Nanobody variants against bacterial ribosomal protein uL24

Target, large ribosomal subunit protein uL24: MNIKKGMAVRVISGNSRGEEGKVLHVFPKKDRIIIEGVNLIKRHTRPSQDNPQGGIVEREGALHVSNVMVVHGGKPTRVGFKKLDDGTKIRVSKRTGEEIG

Starting nanobody (numbered sequentially, not by an antibody scheme): EVQLLESGGGEVQPGGSLRLSCAASGFTVSDAAMHWYRQAPGKQREWVSTILFGGGTKYAESVKGRFTISRDNAKNTLYLQMSSLRAEDTAVYYCARANSEKTGQLVWGQGTLVTVKP

Structure prediction before any mutation:
């Protein structure tokens, strides 16, 4: 998977198209990610001290990675890998060739 | 540590306006998605509005056109401008952010009370 926690992404399709956020969590085996504030889904919560009535809390639902693009330098980009001399791979922007954190 | 402190609540007449503030510490508000929630007495806590990392905004249908979420990055503060207030807007208002350490949980402020007089 070419996306990791902390990357900025933009949703390019579906109901959340155009929204941007940072990746909170990655599910590599399912090719899905959770993006902070994006794709909010109603969740029923049990009563607690902080929320004694319980209720419906909106939490981020997972999105398939095909529905997003990484944002680098403020612009969407496809992500590639470059193999360094020590055999490690880094993520690079296919648009600029620059390393993506 | 992440801390959120709401202020600006009070009593207001129907049709009136208030601006709520949420002072944040332990993170930069422009790097996060930030939310407002509210809880009326005896009711479930409900989502009101979100401002995203990229600046996009979202609103619950019940507040569209009356409430505006914004932030001031220099003051590290989230705002909710409320106008055309109604009795059903009476609630404790909370700001919130996703807990980066515990998936599926939010970090909450302590809340600020807004009372719209009948």
């Amino acid at each position: 998977m070419n996306i990791k926690k902390g990357m900025a992404v933009r949703v390019i399709s579906g109901n959340s198209r155009g929204e941007e956020g940072k990746v909170l969590h990655v599910f590599p085996k399912k090719d899905r990610i959770i993006i902070e504030g994006v794709n909010l889904i109603k969740r029923h919560t049990r009563p607690s001290q902080d929320n004694p009535q319980g209720g419906i809390v909106e939490r981020e639902g997972a999105l398939h990675v095909s529905n997003v693009m990484v944002v680098h330098g403020g612009k969407p980009t496809r992500v590639g890998f470059k193999k360094l001399d020590d055999g490690t791979k880094i993520r690079v922007s296919k648009r600029t060739g620059e390393e993506i954190g | 540590e992440v801390q959120l402190l709401e202020s600006g609540g009070g009593e207001v007449q129907p049709g009136g306006s208030l601006r709520l503030s949420c002072a944040a510490s332990g993170f930069t508000v422009s790097d996060a998605a930030m939310h407002w929630y509210r809880q009326a007495p005896g009711k479930q806590r409900e989502w009101v509005s979100t401002i995203l990392f990229g600046g996009g905004t979202k609103y619950a249908e019940s507040v569209k056109g009356r409430f505006t979420i914004s932030r001031d990055n220099a003051k590290n503060t989230l705002y909710l401008q409320m106008s055309s207030l109604r009795a059903e807007d009476t609630a404790v208002y909370y700001c919130a952010r996703a807990n980066s350490e515990k998936t599926g949980q939010l970090v909450w402020g302590q809340g600020t009370l807004v009372t719209v007089k009948p």

All structures and changes in binding described here are computed predictions, not measurements.

1. The first design mutates the nanobody from A to Y at position 32, F to N at 53, R to K at 97 and S to T at 100. Predicted binding is greatly reduced, and no reliable complex emerges. In the starting binder, F53 lies against target A8, E20, G21 and K22, and R97 forms a salt bridge with target E36. Disturbing either could be costly, but the effects cannot be separated.

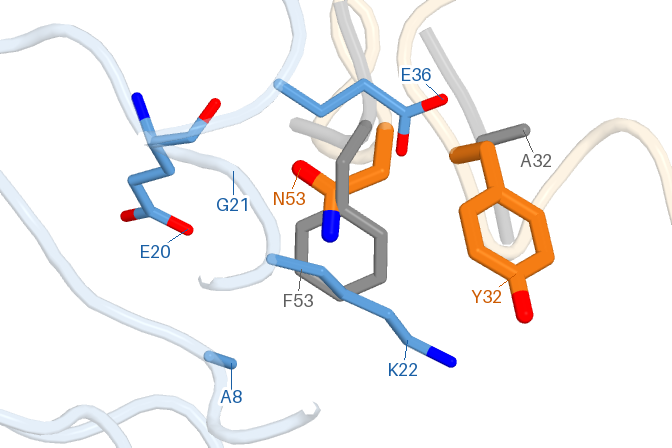
F to N at 53 and A to Y at 32, old side chains gray and new orange, with target A8, E20, G21, K22 and E36 in blue. The close-ups each come from a single predicted structure, whose polar contacts are dashed; some don't hold up in repeat predictions, and the text doesn't count them.

2. Changing F to Q at position 53 and Q to Y at 105 ranks far worse than the start, with the binder's placement uncertain. Binder Q105 bonds to target R59 through its backbone, which tyrosine could also do, so the missing ring at 53 is the likelier cause.

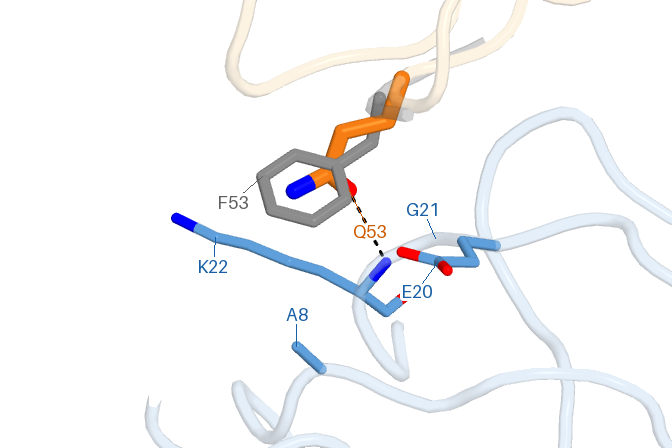
F to Q at 53, beside target A8, E20, G21 and K22.

3. This design combines H to R at position 35, G to N at 54, R to H at 97 and S to W at 100. It is predicted to weaken binding severely and yields no dependable structure. Binder H35 originally touches target L40, and histidine at 97 is probably too short and weakly charged to maintain the bridge to target E36. The added bulk elsewhere may also contribute.

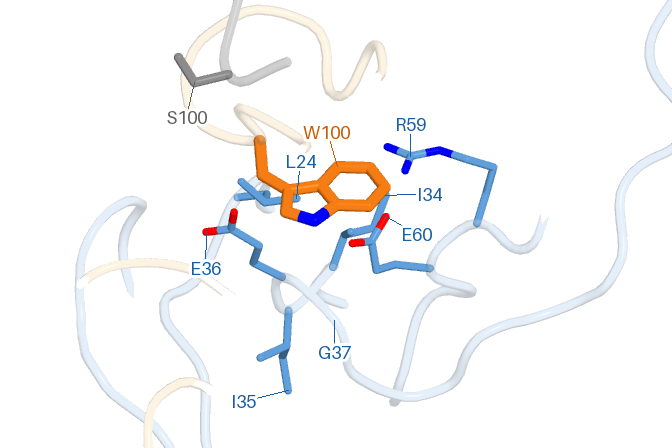
S to W at 100, overlaid on the earlier pose near target L24, I34 and E36.

4. On its own, A to Y at position 33 is predicted to be very damaging. The alanine, in CDR1, sits directly against target E36. The variant cannot be placed reliably, but a plausible reading is that a space suited to a methyl group cannot hold an aromatic ring.

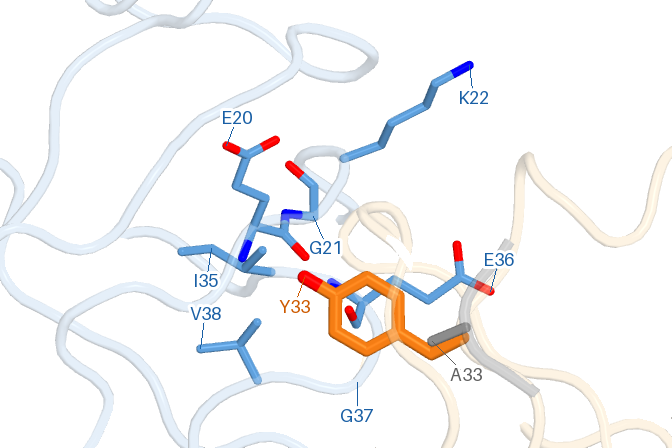
A to Y at 33, overlaid on the earlier pose near target K22, E36 and G37.

5. With S to T at position 100 alone, predicted binding is improved, and this becomes the current lead. The CDR3 residue keeps its backbone hydrogen bond to target K5 and now also meets target L24, presumably because threonine's extra methyl suits the leucine. Binder A33 also gains a backbone hydrogen bond to target E36.

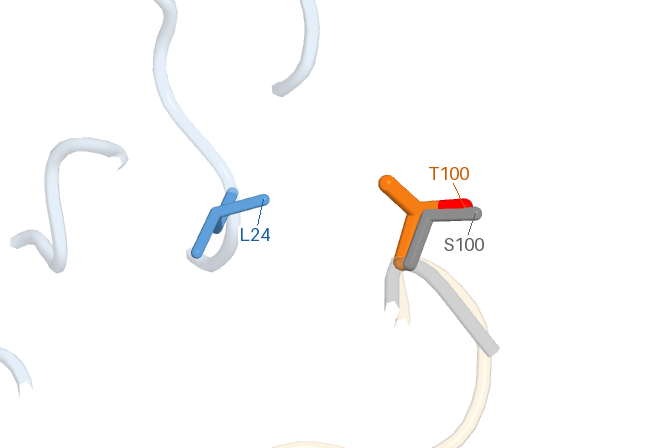
S to T at 100, beside target L24.

6. Next come A to Y at position 32, G to N at 54, Q to R at 105 and L to W at 106. The design ranks far below the current lead, and its binding mode is unresolved. In the lead, binder A32 and G54 only graze target E36 and E20 respectively, while L106 rests on target R59. Larger residues may crowd these sites, though no single mutation can be blamed.

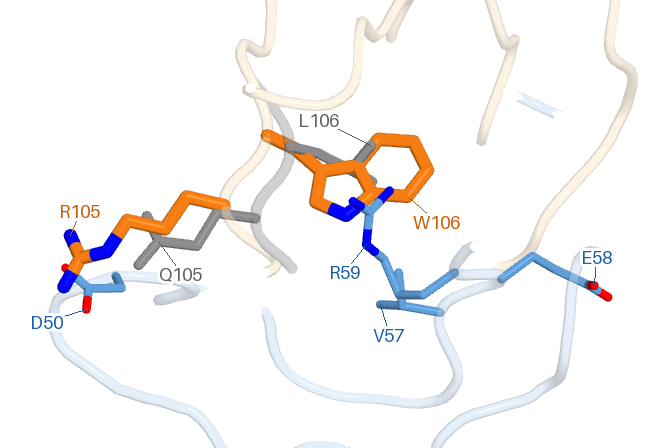
L to W at 106 and Q to R at 105, overlaid on the earlier pose near target D50, V57, E58 and R59.

7. Mutating D to Y at position 31, K to W at 58, G to Q at 104 and Q to I at 105 sharply reduces predicted binding. There is no trustworthy model, but the mutations remove the charges that pair binder D31 with target K22 and binder K58 with target E19. Replacing binder G104 might also disturb its backbone bond to target R59.

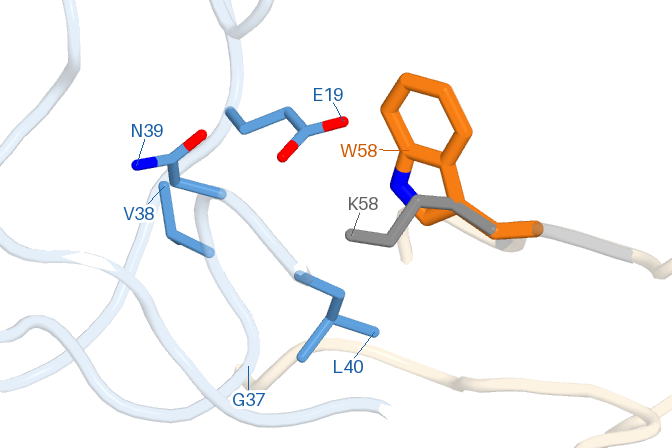
K to W at 58, overlaid on the earlier pose near target E19, G37 and L40.

8. The single mutation R to N at position 97 is predicted to weaken binding greatly, leaving no well-defined complex. Asparagine is short and neutral and cannot reproduce the salt bridge to target E36, which suggests that reach and positive charge matter here.

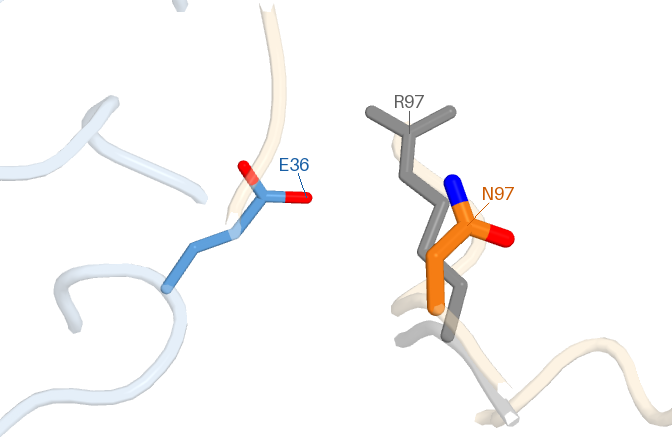
R to N at 97, beside target E36.

9. Pairing A to R at position 32 with L to R at 106 improves predicted binding, and both enter the current lead. Binder R106 still lies along target R59 and adds a salt bridge to target E60. Binder R32 bridges to target E36, while the bridges from binder R97 to that glutamate and from binder D31 to target K22 disappear. Framework Q44 and R45 gain hydrogen bonds to the target backbone at I56 and D50. Position 32 looks like a trade and 106 like a net gain, although neither is tested alone.

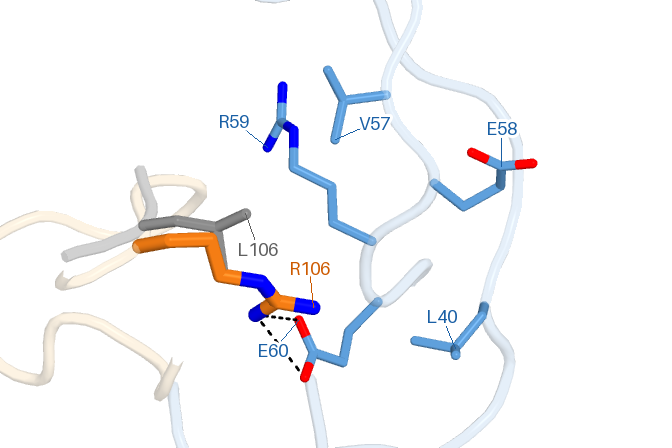
L to R at 106, with target L40 and V57 through E60.

10. With K to R at position 58 and R to A at 106, the design ranks far worse and has no credible bound arrangement. Alanine gives up the bridge to target E60. Arginine keeps the charge at 58, but its broader tip may not fit where lysine joins target E19 and the G37 backbone.

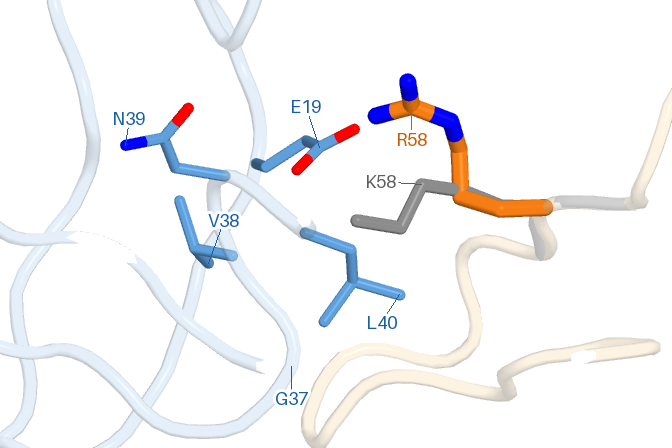
K to R at 58, overlaid on the earlier pose near target E19, G37 and L40.

11. Together, D to E at position 31 and G to P at 104 are predicted to be highly damaging. In the current lead these residues use their backbones to bond to target K22 and R59 respectively. The new geometry is uncertain, but proline, which restricts the backbone and lacks an amide hydrogen, is the stronger suspect.

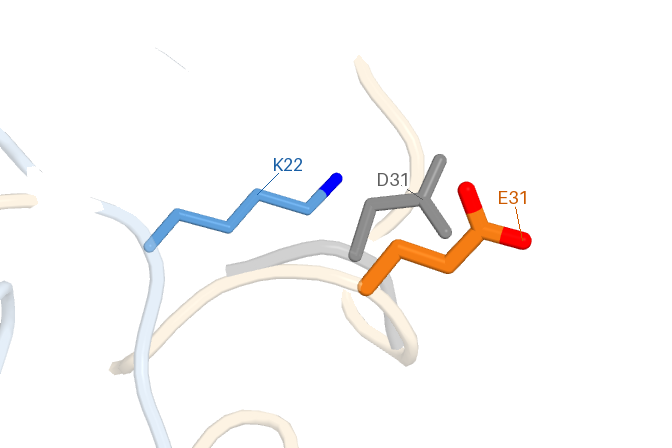
D to E at 31, overlaid on the earlier pose beside target K22.

12. In CDR2, L to T at position 52 and F to I at 53 reduce predicted binding substantially. Binder L52 fits against target E19 and G37, whereas threonine only brushes E20 and G37. Isoleucine at 53 keeps target G21 but loses A8 and K22, and binder Q44 slips off target I56. The smaller, branched side chains seem unable to cover this surface.

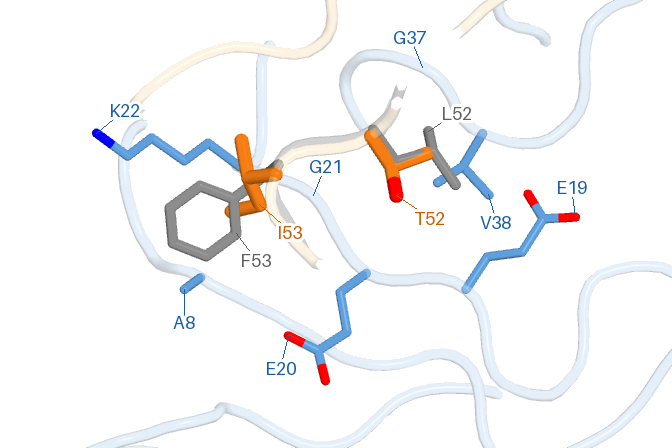
F to I at 53 and L to T at 52, with target A8, E19 through K22 and G37.

13. Changing L to F at position 52 and T to L at 100 leaves predicted binding essentially unchanged, so the current lead stays. Binder F52 retains target E19 and G37 and adds V38, and L100 keeps the backbone bond to target K5. However, binder K58 loses its close fit with target E19 and its bond to G37, and binder T103 loses its bond to target H25. Gains and losses may cancel.

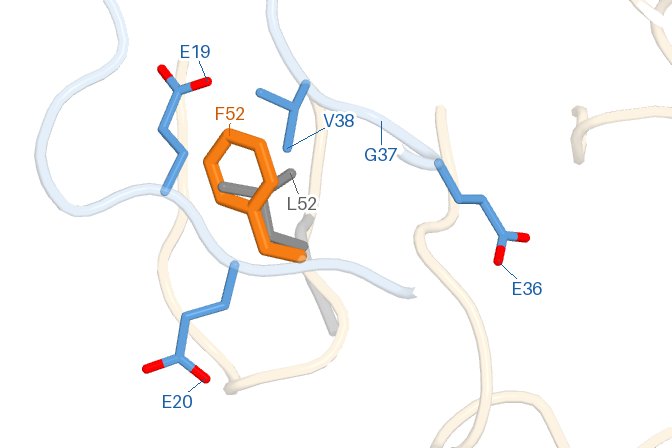
L to F at 52, near target E19, G37 and V38.

14. This design carries R to A at position 32, G to T at 54, T to I at 103 and Q to R at 105. It ranks better and becomes the current lead. Binder T54 settles against target E20, I103 keeps contact with target H25 without the hydrogen bond, and R105 only skims target S48. Alanine at 32 surrenders the bridge to target E36, and binder A98 also leaves that glutamate. Meanwhile binder D31 regains its bridge to target K22, and binder H35 and K58 meet target L40. Closer packing may explain the gain, but the credit belongs to the whole set.

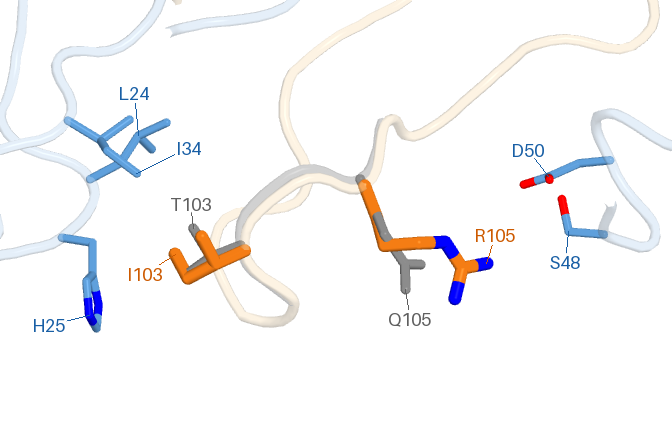
T to I at 103 and Q to R at 105, near target L24, H25, S48 and D50.

15. F to H at position 53 is predicted to be tolerated, ranking about level with the current lead, which is retained. Histidine covers target E20, G21 and K22 just as phenylalanine does. This suggests that a flat ring matters more than hydrophobicity here, although the asparagine, glutamine and isoleucine variants all carry other mutations.

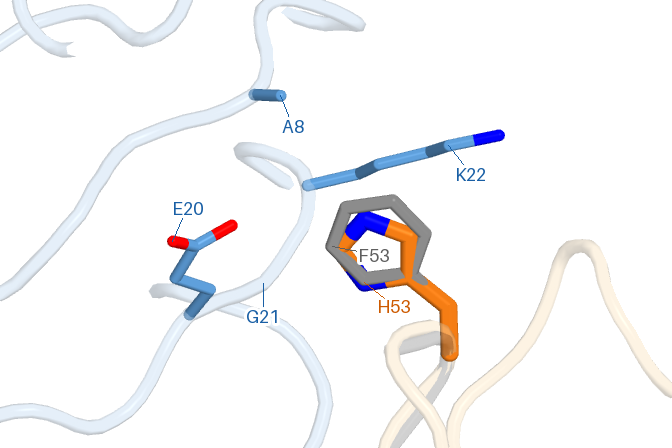
F to H at 53, beside target A8, E20, G21 and K22.

16. With A to P at position 33, predicted binding falls steeply and no convincing complex is obtained. The alanine both touches target E36 and hydrogen bonds to it through the backbone. Proline cannot donate such a bond and may also distort the loop.

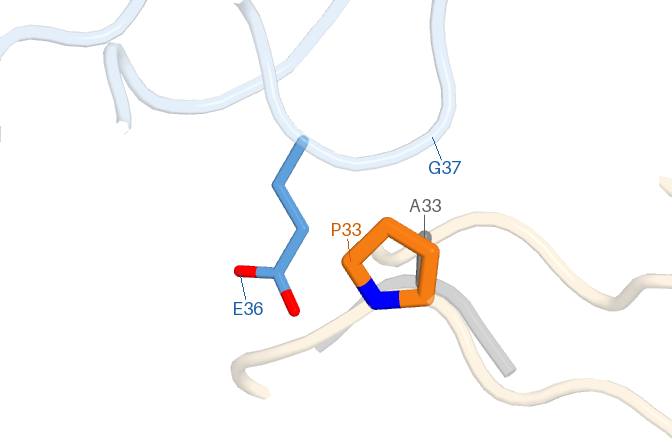
A to P at 33, beside target E36 and G37.

17. K to D at position 58 ranks far worse than the current lead. The lysine bridges to target E19, bonds to the target G37 backbone and leans on target L40, while aspartate makes no lasting contact and is probably repelled by E19. Binder Q39 and Q44 also lose their hold on target Q53 and I56. New bonds from binder R106 and W108 to the target backbone at E58 and D50 apparently do not compensate.

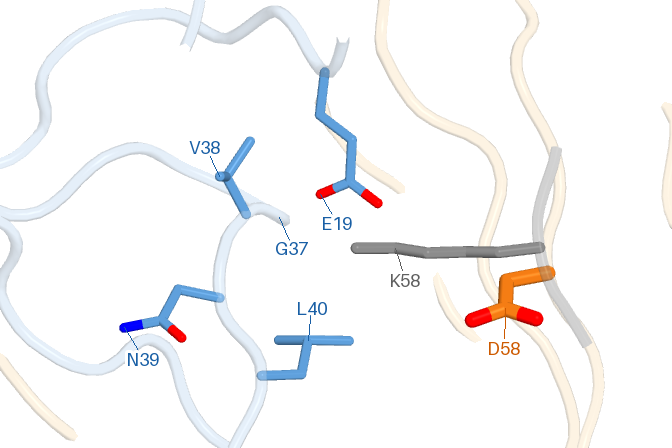
K to D at 58, with target E19 and G37 through L40.

The best overall is design 14, which ranks far better than the start. It carries G to T at 54, S to T at 100, T to I at 103, Q to R at 105 and L to R at 106.

Its sequence: EVQLLESGGGEVQPGGSLRLSCAASGFTVSDAAMHWYRQAPGKQREWVSTILFTGGTKYAESVKGRFTISRDNAKNTLYLQMSSLRAEDTAVYYCARANTEKIGRRVWGQGTLVTVKP

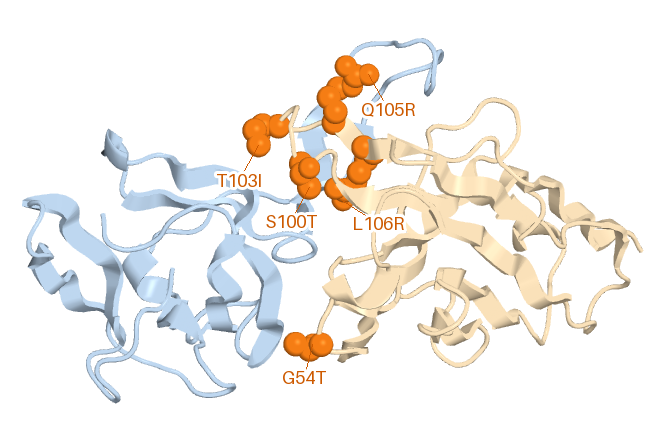
The final complex, target pale blue and binder pale orange, with side chains that differ from the start as orange spheres.

For this target, the predictions favor long, positive binder side chains facing its glutamates: K58 for target E19, R97 for target E36 and probably R106 for target E60. They also favor a flat ring at 53 over target E20 to K22, a sizeable hydrophobic residue at 52, a small residue with a free backbone amide at 33, and threonine over serine at 100, beside target L24. Framework Y37, Q44, R45, W47 and W108 extend the modelled interface along target D50 to E58, but are not varied here. The predictions argue against bulk or proline at 33, a negative charge at 58 and a short neutral residue at 97. Less directly, they also caution against losing the ring at 53 or replacing binder G104.